Researcher: The target is a Roadblock/LC7 domain-containing protein from Nitrososphaerota.

Target sequence: MNHQQLIDTIMNNDKNIRFTTICNMVGDIEVTGQSEGIEKFLTTEETKENLESAAQAWLHARKTIAKKIGKGLYTLTAYEKLKRVTVPLEDGFLLLATMDNTCDQTQTIDGILKLVHNHA

Starting binder: SLELELVIAILKFLIEEMKKTEDPEARASLFRTVVIIVEDTGPPEEVKKLYDEAIDIMEELIEERRAQQ

This is the structural model for those sequences.
Amino acid sequence: MNHQQLIDTIMNNDKNIRFTTICNMVGDIEVTGQSEGIEKFLTTEETKENLESAAQAWLHARKTIAKKIGKGLYTLTAYEKLKRVTVPLEDGFLLLATMDNTCDQTQTIDGILKLVHNHA
Amino acid sequence: SLELELVIAILKFLIEEMKKTEDPEARASLFRTVVIIVEDTGPPEEVKKLYDEAIDIMEELIEERRAQQ
Repeated sequence: MNHQQLIDTIMNNDKNIRFTTICNMVGDIEVTGQSEGIEKFLTTEETKENLESAAQAWLHARKTIAKKIGKGLYTLTAYEKLKRVTVPLEDGFLLLATMDNTCDQTQTIDGILKLVHNHA
Repeated sequence: SLELELVIAILKFLIEEMKKTEDPEARASLFRTVVIIVEDTGPPEEVKKLYDEAIDIMEELIEERRAQQ
């Protein structure tokens, strides 16, 4: 499944997901999906900055943390208004998704991971 | 083993190509190939060291791009 199909499937499977994007490991956006009618909190430039920071954190984790405690599976960052998940893809891209604070974060994250791994 | 020696040679080649290219997207594409190879092979020590080197190149690229903004 290509990256656009993956994003579309993720967004259709869980209505709590506000925004999903896939970028390369320097944060350059490849594809994006946005829920209809959902207010966009960040500008495109703010999104690029956040993707660069996420990519950098994953590069650092691969060097140090993964050698001791294993491969990183995902990150979760919770803000007052939303939650953000990042997932390293097997093809070396990075997926970022944002979700409503009211969702069952465990269920939403497990859904994303299942879809990502089923397309590997 | 012969398969490991081939993997090491391919990774060294990819790393040298990453160093030569100035295009961030091309460098990211080469790095993605490194990721695929490393995660498929499970990493003996020399493969881990090559992976670290490729990661350093990508970290430097991100830092350079931020400095230009």

Modeller: The structures and binding changes discussed here are computed predictions, not experimental observations.

Researcher: Do the binder substitutions R32P, D52H and R65A together push predicted affinity up or down?

Modeller: Down. In the parent, the best design so far, R32 rests against target G92 and F93, while D52 and R65 form salt bridges with target K67 and D28. The new design has no reliable pose. Losing those charges could hurt, as could a proline in the second helix, but the effects can't be separated.

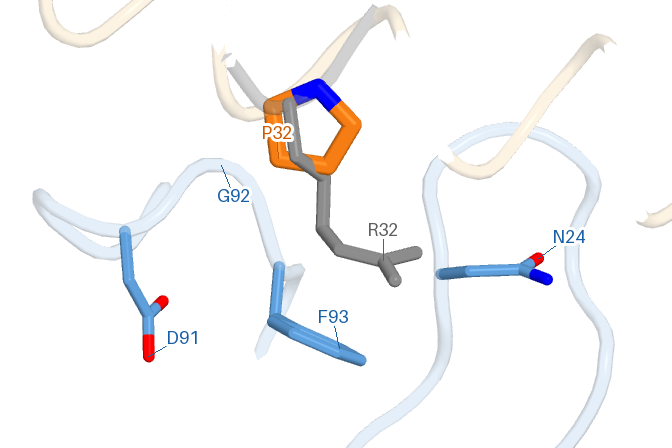
R32P overlaid on the parent's pose near target N24, D91, G92 and F93, with the old side chain gray, the new one orange and target residues blue. These views use one predicted model apiece and draw its polar contacts as dashes; the discussion ignores those that don't recur across predictions.

Researcher: Is R32S tolerated without loss of predicted affinity?

Modeller: Yes, it is about unchanged. Serine trades the packing on target G92 and F93 for a hydrogen bond to the backbone of target D91. A long, positive side chain seems dispensable here, though with no gain we keep the parent.

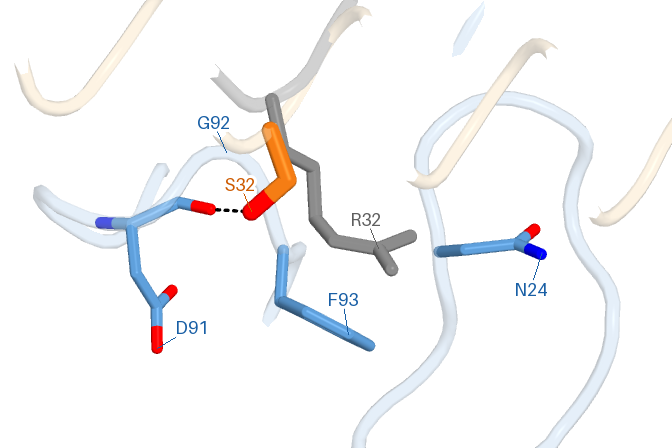
R32S with target N24, D91, G92 and F93.

Researcher: What is the modelled effect of I62L on binding?

Modeller: Neutral. In the third helix, I62 packs against target V26, A55 and Q56. Leucine keeps these and adds target E52 and L59, while binder R66 loses its hydrogen bond to target S53. Either hydrophobic shape appears to fit, and isoleucine stays.

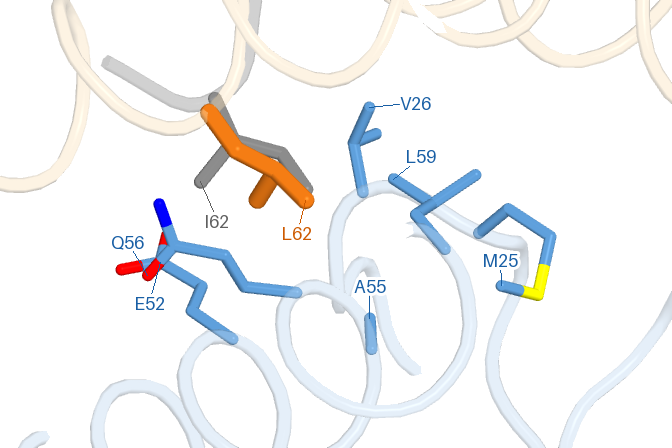
I62L with target M25, V26, E52, A55, Q56 and L59.

Researcher: What would you expect Y51V to do to binding strength, if anything?

Modeller: Probably weaken it. Y51, in the third helix, lies against target R62 and hydrogen-bonds to it. Valine has neither the ring nor the hydroxyl, which may be why its placement on the target becomes uncertain. We keep tyrosine.

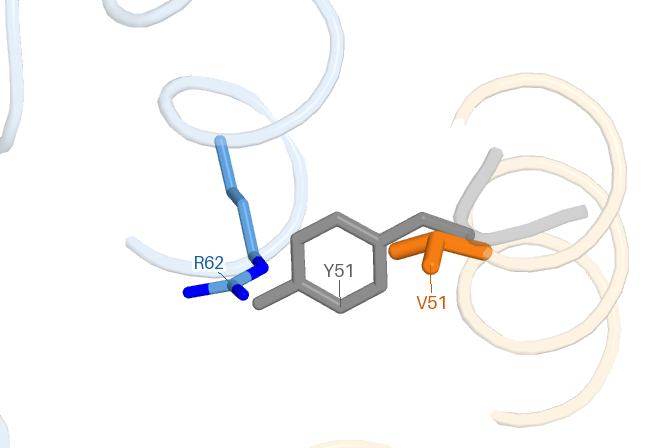
Y51V with target R62.

Researcher: True or false: I55K makes the predicted binding weaker.

Modeller: True. I55 nestles against target L59, R62 and K63, and with lysine no dependable pose emerges. Isoleucine can pack on the hydrocarbon stems of those basic residues, whereas lysine would bring a positive charge close to theirs. That repulsion is a plausible cause, and I55 remains.

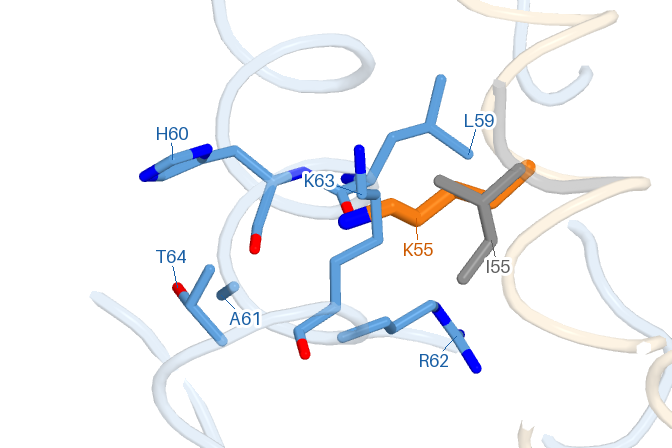
I55K overlaid on the parent's pose, with target L59, H60, A61, R62, K63 and T64.

Researcher: Is Y51L a predicted improvement over the parent?

Modeller: No, it's a step backward. Tyrosine's contacts with target R62 again give way to an uncertain pose. Leucine is larger than valine, so a little more aliphatic bulk apparently can't replace the aromatic side chain. The parent stands.

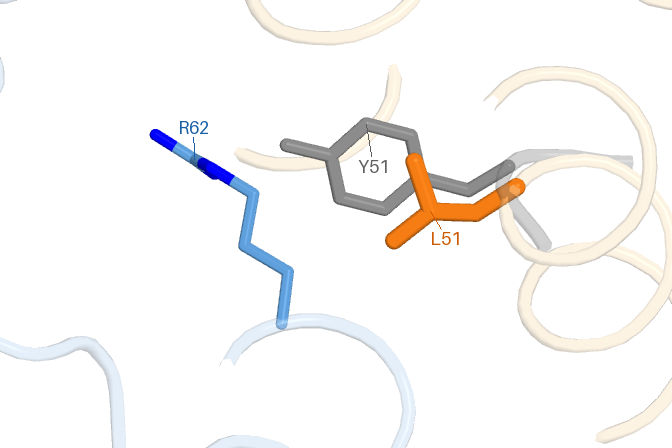
Y51L with target R62.

Researcher: Do L11I, V35E and E59L together move predicted affinity up or down?

Modeller: Up, by a large margin, and this design becomes the parent. Position 11, in the first helix, has no steady target contact either way. In the second helix, V35 packs on target G92, whereas E35 forms a salt bridge with target R62. In the third, E59 touches target L59 and pairs with target K63; leucine gives up that charge pair and spreads over target Q56, L59 and H60.

Binder M58 also gains contact with target V26, and Y51 loses its hydrogen bond to target R62. The new salt bridge and broader hydrophobic cover both look helpful, but no single substitution can take the credit.

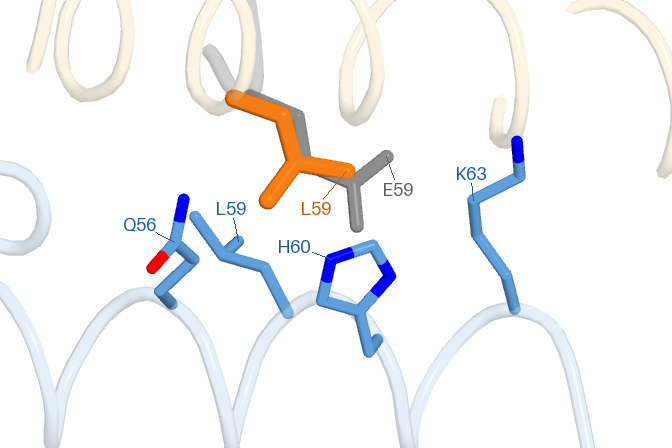
E59L with target Q56, L59, H60 and K63.

Researcher: Does this parent tolerate Y51L without losing predicted affinity?

Modeller: No, the loss is large. Y51 now only grazes target R62, yet the leucine design can't be placed with confidence. So slight a contact doesn't explain the result. The ring may help hold the binder's helices in shape, and we retain it.

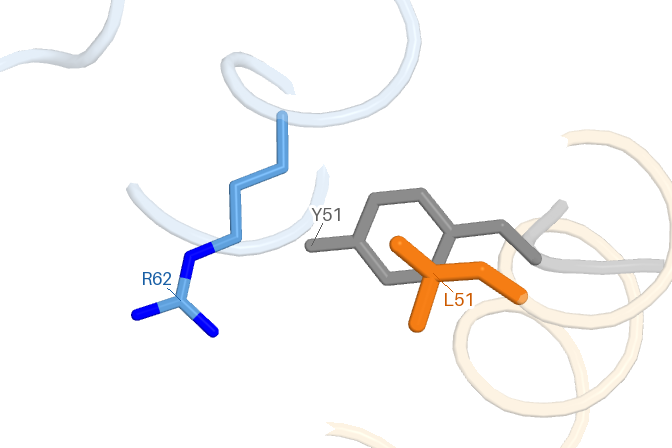
Y51L with target R62.

Researcher: What is the predicted effect of P24Y on binding?

Modeller: Negative. P24, at the start of the second helix, just brushes target D28, and tyrosine only skims target V26 and D28. A salt bridge from binder E39 to target K71 also disappears, though the cause of the decline is unclear. Proline often suits the first turn of a helix, and it stays.

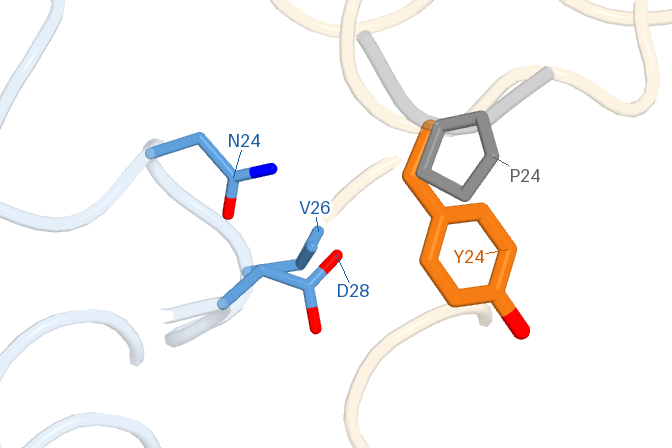
P24Y with target N24, V26 and D28.

Researcher: What would you expect from R32Q, E35V and L59E together?

Modeller: Probably much weaker binding. Glutamine at 32 touches target F93 in place of arginine's D91 and G92. Valine at 35 loses the salt bridge with target R62, and glutamate at 59 keeps target L59 but lets go of Q56 and H60.

These last two substitutions restore the starting residues, which suggests that E35, L59 or both matter in the binder. R32Q comes with them, however, so that remains an inference. We keep the parent.

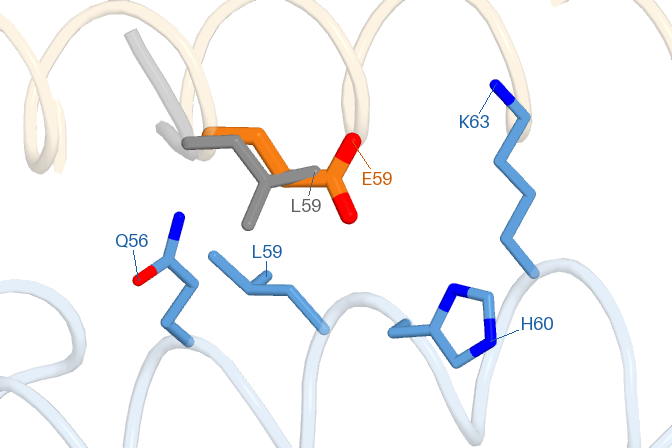
L59E with target Q56, L59, H60 and K63.

Researcher: True or false: L61I weakens the modelled binding.

Modeller: False, it strengthens it, and I61 is carried forward. Both residues pack from the third helix onto V26, in a target loop. Elsewhere, binder R32 gains a salt bridge with target E90, while other contacts drop away, including binder E39's with target K71. Isoleucine's branching may fit the valine better, but the contacts don't settle it.

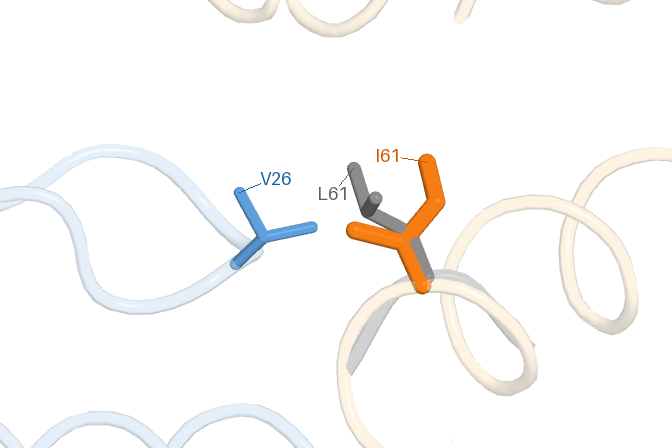
L61I with target V26.

Researcher: Is K48S predicted to bind better than the parent?

Modeller: Yes, and it becomes the new parent. Binder K48, in the third helix, makes only glancing contact with target K67, whereas serine hydrogen-bonds to it. The likely benefit is that a small polar partner replaces a positive charge near another positive charge.

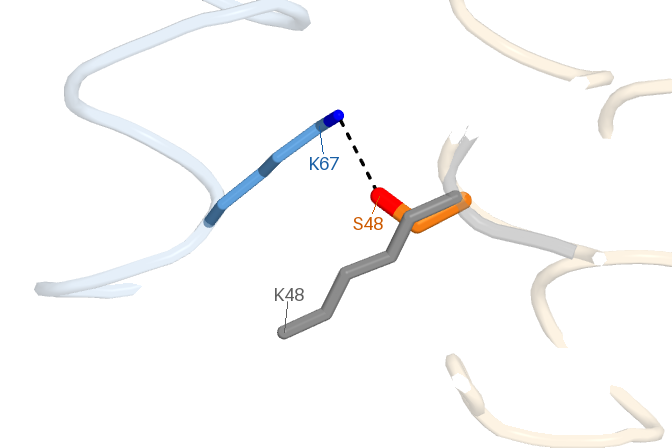
K48S with target K67.

Researcher: With those substitutions in place, does Y51L push predicted affinity up or down?

Modeller: Far down. Tyrosine is at the fringe of target R62, and leucine makes no lasting target contact. The penalty again exceeds what the contacts explain, consistent with a structural role for the ring. Y51 stays.

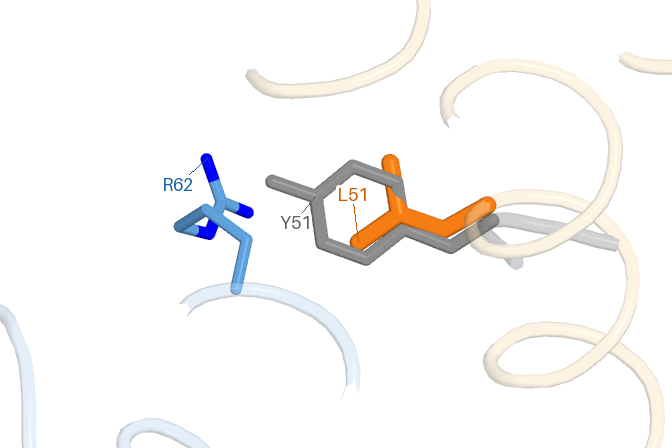
Y51L with target R62.

Researcher: Is M58L tolerated, as far as predicted affinity goes?

Modeller: Yes, affinity even improves, so L58 joins the parent. Methionine and leucine both sit against target V26 and L59 from the third helix. With the same partners, the contacts give no explanation, although the less flexible leucine may fill this hydrophobic patch more snugly.

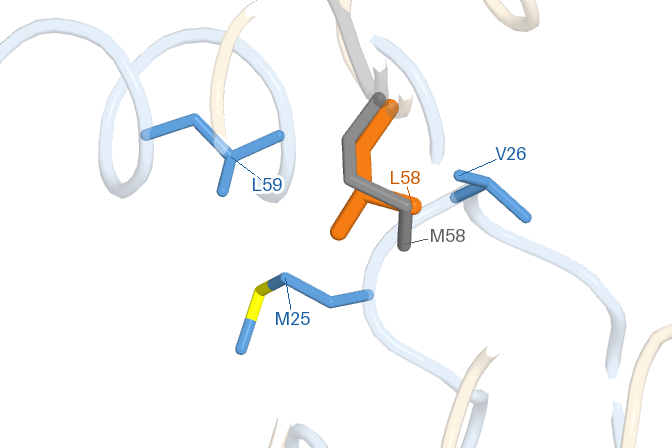
M58L with target M25, V26 and L59.

Researcher: How does I62L affect modelled binding in this parent?

Modeller: Neutral. Leucine preserves the packing on target V26, A55 and Q56 and adds target E52. Binder R32 meanwhile gives up target E90 and D91 and gains F93. Position 62 again seems to accept either shape, so we leave it as isoleucine.

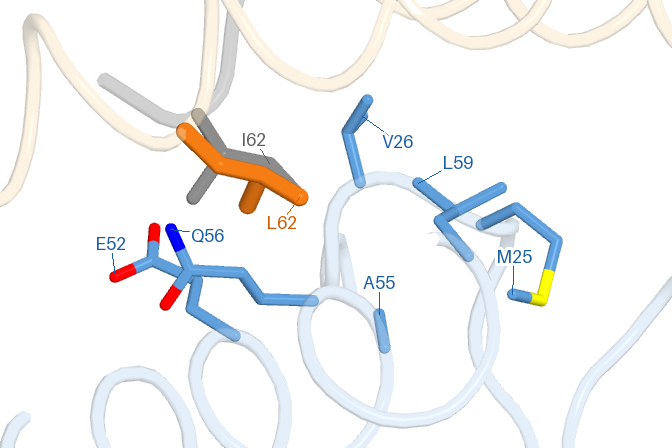
I62L with target M25, V26, E52, A55, Q56 and L59.

Researcher: What do you expect E22S to do to binding strength?

Modeller: Probably nothing. Position 22 lies in a binder loop, where neither residue holds a contact with the target. Binder Q69 picks up packing on target E49 without evident benefit, and the parent is unchanged.

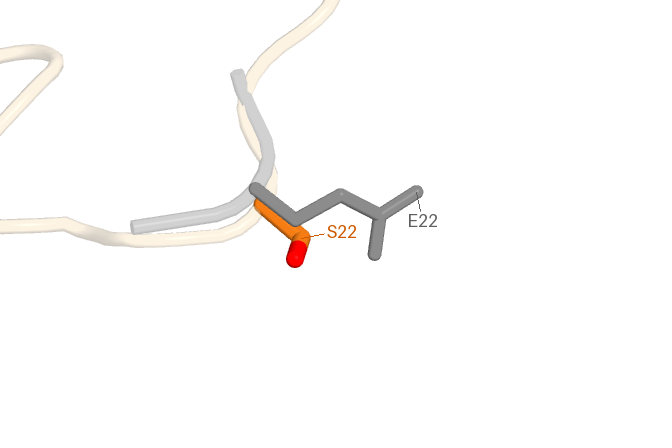
E22S, with no target residue near enough to be drawn.

Researcher: Which design is best overall?

Modeller: The one carrying L11I, V35E, K48S, M58L, E59L and L61I. It has a confidently modelled interface and is predicted to bind far better than the starting binder.

Final binder: SLELELVIAIIKFLIEEMKKTEDPEARASLFRTVEIIVEDTGPPEEVSKLYDEAIDILLEIIEERRAQQ

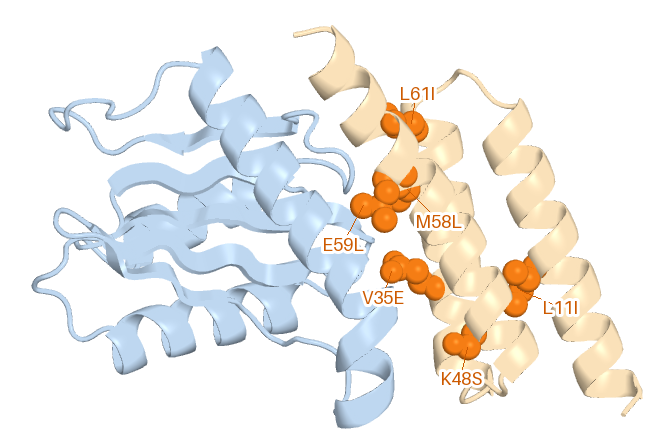
The whole final complex, with the target pale blue, the binder pale orange and side chains that differ from the start as orange spheres.

Researcher: What does this target want from a binder?

Modeller: The predictions favor a hydrophobic face, mostly on the third helix, covering target V26 and the helical stretch from A55 to K63. Binder F31, I55, L58, L59, I61 and I62 supply it. Leucine beats methionine at 58, isoleucine beats leucine at 61, and either leucine or isoleucine serves at 62.

Around that face, they favor acidic or small polar partners for the target's basic residues: binder E35 for R62, D56 for K63, and D52 and S48 for K67. At the other end, binder R65 pairs with target D28 and E52, and R66 hydrogen-bonds to target Q56. Of these polar positions, only 48 is changed on its own, and the support for E35, like that for binder L59, comes from combined substitutions.

The predictions argue for keeping tyrosine at 51 despite its faint contact, and against lysine at 48 or 55, valine or leucine at 51, and tyrosine at 24. Proline at 32 is suspect, though its effect is never isolated.